# Designing a minibinder for a Blastomyces CFEM protein

How does a small helical protein hold a surface that mixes aliphatic side chains, broad tryptophan rings and polar groups? Nonpolar surfaces favor burial, while polar groups need partners to replace the water they lose. This is the problem posed by our target, an extracellular membrane CFEM domain-containing protein from Blastomyces.

The target sequence, possibly one domain of the protein: MKVVPVALLALIGVTAGKESKKTPPDGVAGWDECAATLKCTSDWECQQTWSCWSLALYHDTDYCACGYTLNPTQCWCWTPNGHN

The starting binder, with three helices and 94 residues: SLLELLLRARSTLRSRLATLQSAVRFHEEIVAEAREDVARGEPPSARIRREHGDATLSEIEGFLPFYRRQVAKTRAQLRIAEAAIAAERERLAQ

Backbone model:
């Protein structure tokens, strides 16, 4: 049986704690923190939370991630009225 | 090795699936409770307020299909991982 290259890349992401993520076009959204009580270690953790889901653009948690430069354990999402 | 990477991915995906299935069961209970509160004209229970704050019934209900999609996605990833493991083991045996 054959496994397609995209599927293999997704499996690599699973072991690395990195998920496929989306970025909106310029001017569509800002970003805000979510799941404030969670100290994340993976994008996946953030992407499953109510806080991040409710915040995320289109309720699509592919717009959410774990960590940014000033706070590497803080969940955040692109959101329509994001302050950053 | 490729096989070691695939086995680790399978292990992570199994853990994720268990977590998501538990979340579905928990959230099914939340949705049912929220529906009863609305039907009786009652305010949200303390549990609902703790978990979802001032969310409407529609917002709470909308979260359940999300978790079900995550379960389906994770099951699909597991099928791919199992197939890849089998193929790599066959390749190594040759």
């Amino acid at each position: 049986m054959k496994v397609v290259p995209v599927a293999l890349l997704a499996l690599i992401g699973v072991t690395a704690g990195k998920e496929s993520k989306k970025t909106p076009p310029d001017g569509v959204a800002g970003w805000d923190e979510c799941a404030a009580t969670l100290k994340c270690t993976s994008d996946w953790e953030c992407q499953q939370t109510w806080s991040c889901w409710s915040l995320a653009l289109y309720h699509d948690t592919d717009y959410c991630a774990c960590g940014y430069t000033l706070n590497p354990t803080q969940c955040w999402c692109w959101t329509p009225n994001g302050h950053n | 090795s490729l096989l070691e990477l695939l086995l680790r991915a399978r292990s992570t995906l199994r853990s994720r699936l268990a977590t998501l299935q538990s979340a579905v069961r928990f959230h099914e209970e939340i949705v049912a409770e929220a529906r009863e509160d609305v039907a009786r004209g009652e305010p949200p229970s303390a549990r609902i307020r703790r978990e979802h704050g001032d969310a409407t019934l529609s917002e709470i209900e909308g979260f359940l299909p999300f978790y079900r999609r995550q379960v389906a996605k994770t099951r699909a990833q597991l099928r791919i991982a199992e197939a890849a493991i089998a193929a790599e083991r066959e390749r190594l045996a040759q």

All structures and binding outcomes here are computational estimates, and none has been measured.

Initially, binder helices 1 and 3 lie against the target's N-terminal stretch and the region around its W44, W50 and W53. Each trial changes the best binder so far, the parent, and is compared with it.

## E51→W and A83→S

What do a tryptophan in helix 2 and a serine in helix 3 bring? Computed binding goes down. E51 only grazes target W50, whereas W51 meets target L38, E45 and Q48. S83 gives up alanine's contact with target M1. The binder shifts, and R16 loses its salt bridge to target E19, so the new contacts apparently fail to repay the old.

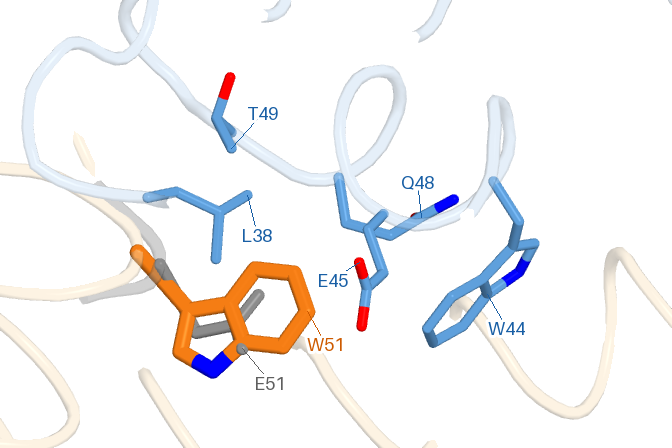
E51→W near target L38, E45 and Q48, with the old binder overlaid on the new pose, the old side chain gray, the new orange and target residues blue. Dashes in these pictures mark polar contacts in a single prediction; the text goes by what most predictions agree on, which may be fewer bonds.

## R16→K and F63→Y

How do two conservative changes fare? The predicted loss is large. In the parent, R16 pairs with target E19 and leans on target W44, while F63 nestles among target T49, W50 and W53. The variant cannot be placed reliably, so neither the shorter cation nor the added hydroxyl can be singled out.

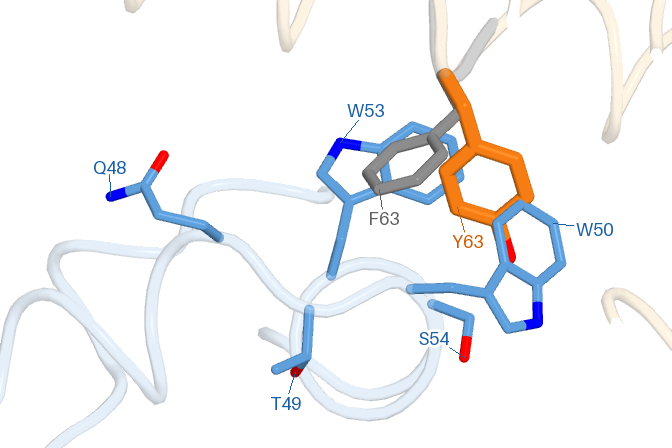
F63→Y overlaid on the parent's pose, near target T49, W50 and W53.

## L5→Y, R16→M and E51→Y

What about two tyrosines and a methionine? The binder is far less likely to bind, by the model. The changes replace L5, which touches target I12, remove the charge facing target E19 and enlarge position 51. With no trustworthy arrangement of the complex, the cause stays open.

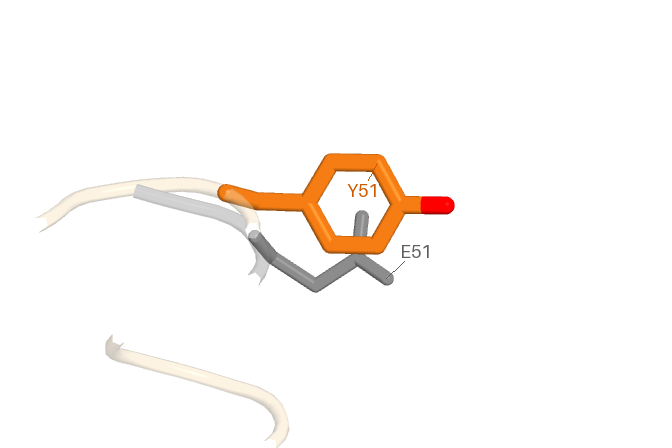
E51→Y overlaid on the parent's pose, with no target residue near enough to draw.

## L20→Q, E59→Y and F63→V

What happens when one aromatic ring arrives and another leaves? Computed binding falls sharply. Q20 keeps leucine's contact with target W44 and hydrogen-bonds to target Q48, and Y59 hydrogen-bonds to target W50. But V63 retains only target W50, losing T49 and W53. The new bonds may not compensate for a poorly filled aromatic site.

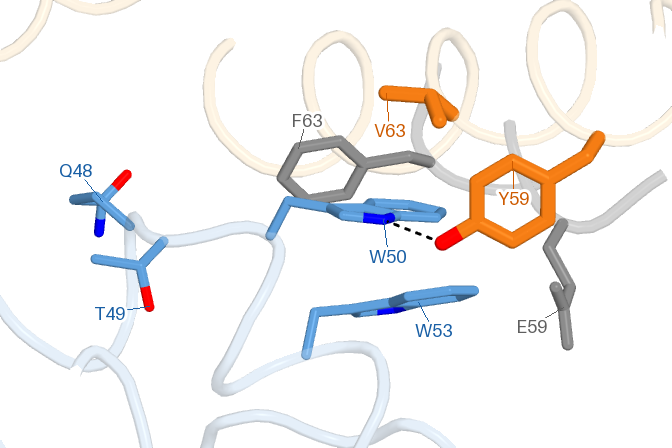
F63→V and E59→Y beside target T49, W50 and W53.

## F63→M and Q70→N

How do methionine and a shorter amide perform in helix 3? They are predicted to destabilize the complex. N70 preserves the hydrogen bond to target Q48. M63 reaches target W50 and W53 but misses T49, suggesting that a flexible chain fits less well than a flat ring.

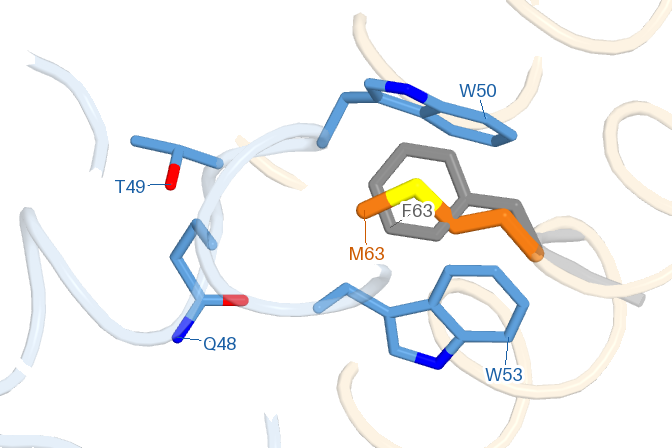
F63→M near target T49, W50 and W53.

## R16→L, F66→M and Q70→T

What follows from these changes across helices 1 and 3? A large predicted loss. They remove the cation facing target E19, the ring against target W53 and T61, and the amide bonded to target Q48. The modelled placement is too uncertain to say which matters most.

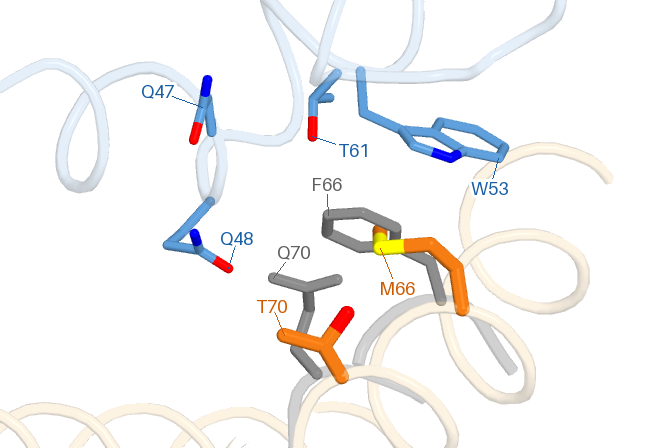
F66→M and Q70→T overlaid on the parent's pose, near target Q48, W53 and T61.

## G62→E and E82→R

What do a new charge and a reversed charge do in helix 3? Computed binding goes up, and this variant becomes the parent. G62 scarcely reaches target W53, but E62 lies against that ring and hydrogen-bonds to target H59, although Q70 loses its bond to target Q48. Position 82 has no lasting contact before or after. E62 is the likelier contributor, though it is not tested alone.

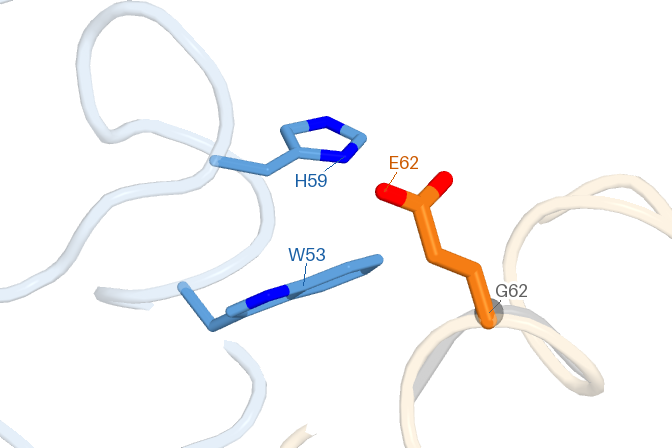
G62→E beside target W53 and H59.

## P65→G, Y67→L and R68→E

How does the binder respond to three closely spaced changes? With a predicted gain, so all three are carried forward. Positions 65 and 68 stay off the target, and L67 loses tyrosine's hydrogen bond to the backbone of target Q48. However, Q70 regains its bond to that residue, and L5 and R8 engage target T15. Removing a proline may let helix 3 settle differently, but the credit cannot be divided.

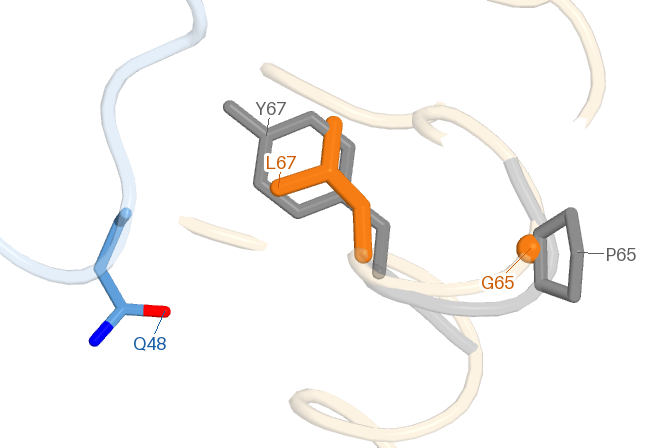
Y67→L and P65→G, with target Q48.

## R8→T, L13→I and A84→E

What comes of two branched residues and an acid? Computed binding holds about level, and the parent stays. T8 touches target T15 as arginine does, I13 loosens the contact with target V14, and E84 trades target V3 for L11. This end of the interface seems tolerant.

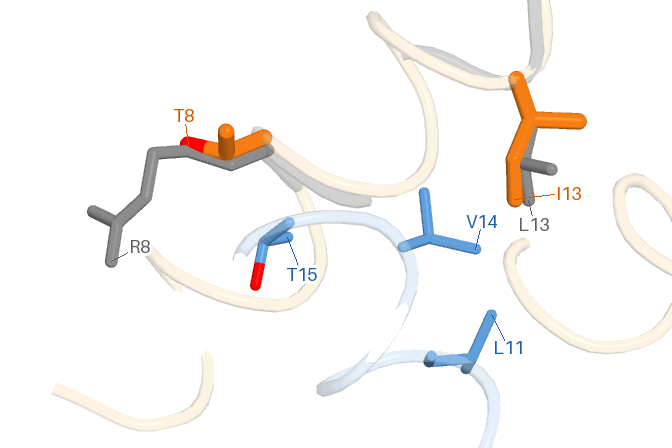
L13→I and R8→T near target L11, V14 and T15.

## R16→N and E90→I

What if two charged residues become neutral? The prediction hardly moves. N16 keeps contact with target W44 but loses the salt bridge to target E19, and position 90 remains off the interface. Binder E62 also loses its bond to target H59. Neither interaction looks indispensable in this parent.

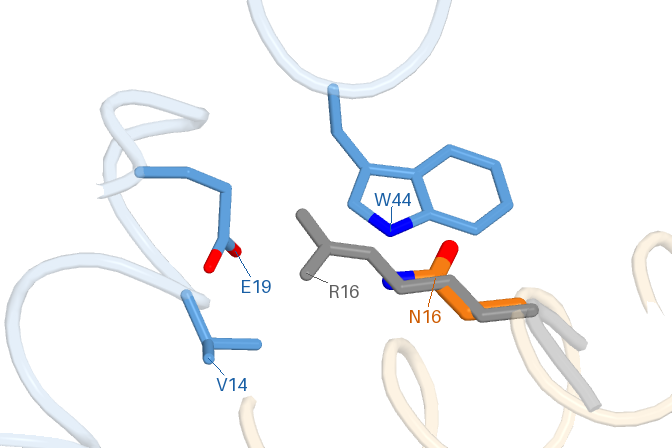
R16→N near target V14, E19 and W44.

## L67→N, Q77→N and A87→L

What do two asparagines and a leucine do to helix 3? The binder is about as likely to bind, by the model. Positions 67 and 87 lose faint contacts, while N77 settles closer to target L11. The binder shifts and loses contacts with target V14 and T15, and the contacts do not explain why this costs so little.

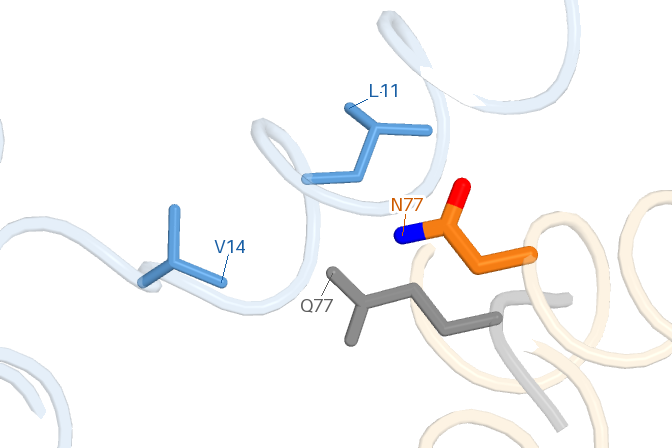
Q77→N beside target L11 and V14.

## E62→F and F63→L

Does it matter which of two neighbors carries the ring? Computed binding drops steeply with this pair. F62 touches target W53 but cannot hydrogen-bond to target H59. L63 keeps target W50 and loses T49 and W53. A ring next door apparently cannot replace F63.

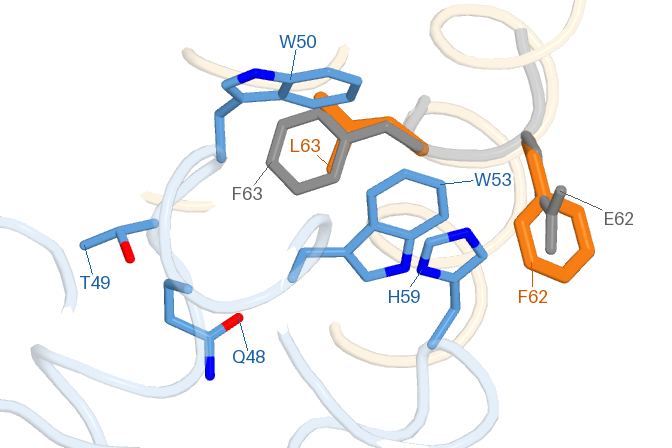
F63→L and E62→F near target T49, W50, W53 and H59.

## H52→W, E62→T and L67→F

How do two larger rings and a threonine fare? The result is a predicted loss. W52 meets target W50 as histidine does, and T62 keeps target W53 without the bond to H59. F67 presses on target Q48 while binder L20 loses it, which may reflect crowding.

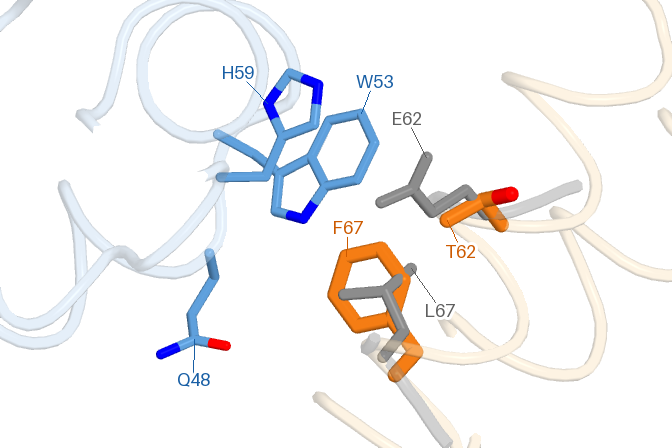
E62→T and L67→F near target Q48, W53 and H59.

## R16→K, F66→Y and L67→E

What do a lysine, a hydroxyl and an acid contribute? Together they are predicted to destabilize the complex. K16 swaps the salt bridge for a backbone bond to target V14. Y66 keeps phenylalanine's contacts and hydrogen-bonds to target T61 and the backbone of Q47. E67, like leucine, only brushes target Q48. Meanwhile, L5 and R8 lose target T15, and Q70 its bond to target Q48, perhaps outweighing the additions.

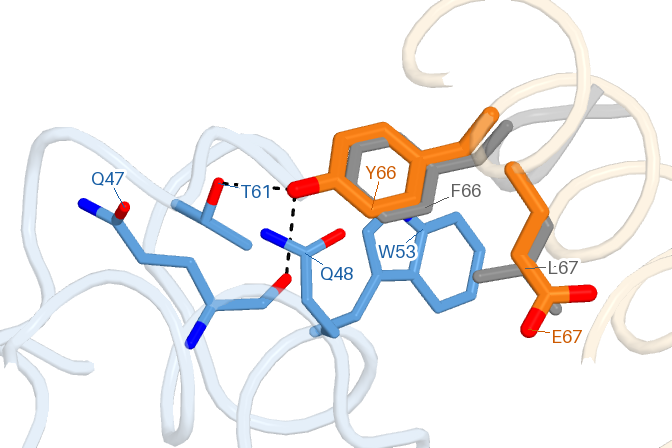
F66→Y and L67→E near target Q47, Q48, W53 and T61.

## D37→L and L67→W

What about more hydrophobic residues in helices 1 and 3? Computed binding goes far down. Position 37 stays off the target. W67 rests against target Q48, while L20 loses that contact and L5 and R8 lose target T15. The bulky ring may disturb the fit, though an effect of L37 on the fold is also possible.

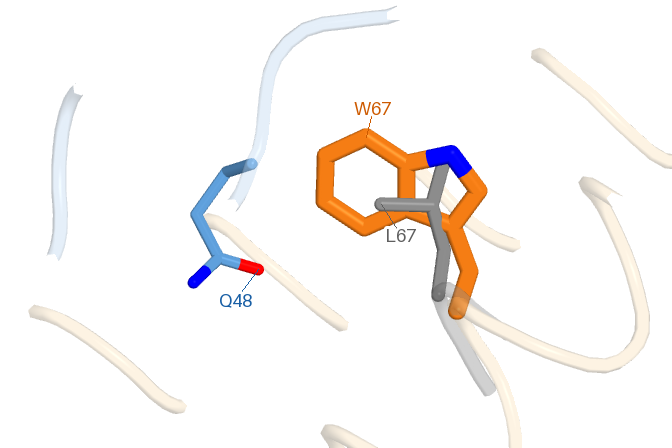
L67→W beside target Q48.

## E62→D and A87→T

What does a shorter acid do alongside a new threonine? Predicted binding is essentially unchanged. D62 keeps target W53 but loses the bond to H59, and T87 loses a faint touch on target M1. Contact with the ring may matter more than that hydrogen bond.

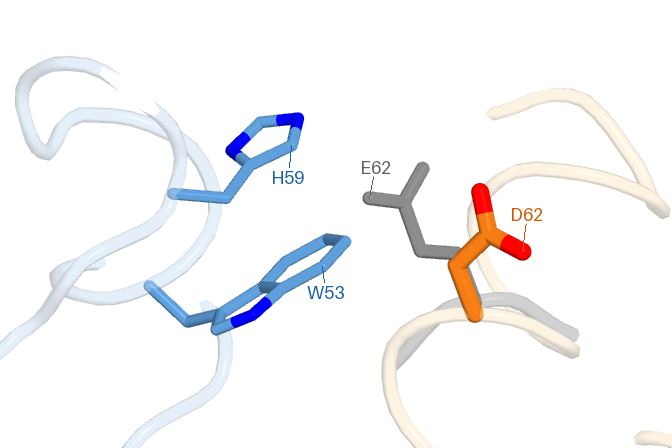
E62→D near target W53 and H59.

## L20→Y, A83→Y and A84→I

How does the interface take three larger side chains? The model sees neither gain nor loss. Y20 keeps target W44 and Q48 and adds a hydrogen bond to W44, while Q70 loses its bond to target Q48. Y83 makes no lasting contact, and I84 moves from target V3 to A7. These exchanges may simply cancel.

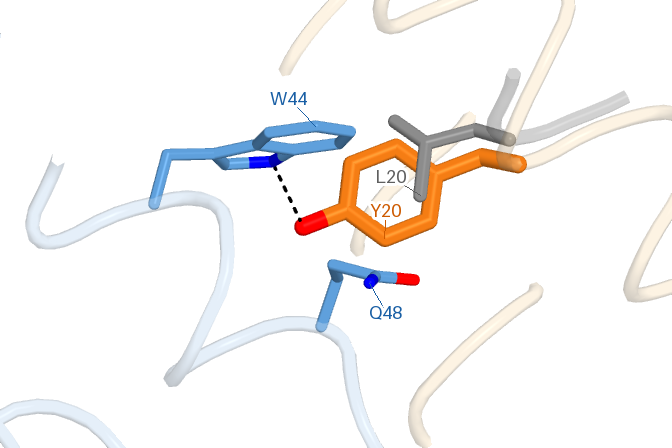
L20→Y beside target W44 and Q48.

## What the target asks of a binder

The best design comes from trial 8 and carries G62→E, P65→G, Y67→L, R68→E and E82→R. Its predicted binding is far better than the starting binder's, and its interface is modelled with confidence.

Its sequence: SLLELLLRARSTLRSRLATLQSAVRFHEEIVAEAREDVARGEPPSARIRREHGDATLSEIEEFLGFLERQVAKTRAQLRIARAAIAAERERLAQ

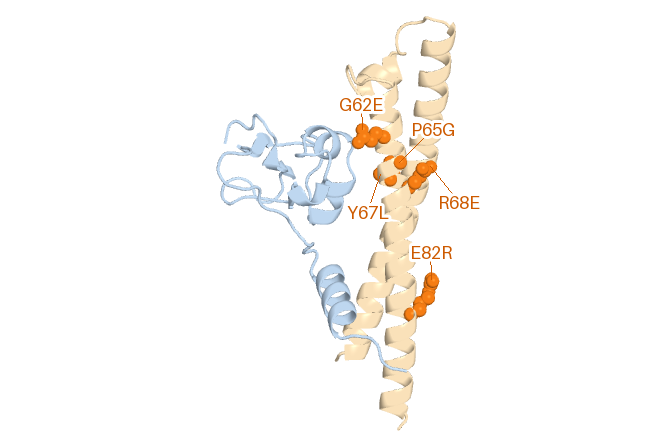
The final complex, with the target pale blue, the binder pale orange and side chains that differ from the start as orange spheres.

The predictions favor an aromatic core, with binder F63 against target T49, W50 and W53, and F66 against target W53 and T61. Every variant replacing either fares worse, although each includes other changes. Beside them, an acid at 62 suits target W53, and binder H52 and A55 cover target W50.

Binder T19 and L20 meet target W44, with tyrosine tolerated at 20, and Q70 offers an amide to target Q48. R16 pairs with target E19, though asparagine is tolerated there. Binder A9, T12, L13, I80 and A81 supply mostly nonpolar surface to the target's N-terminal helix.

At 67, the predictions favor modest size, leucine or asparagine, while variants with phenylalanine, tryptophan or glutamate fare worse. Above all, they argue against giving up the aromatic fit for extra hydrogen bonds or bulk elsewhere.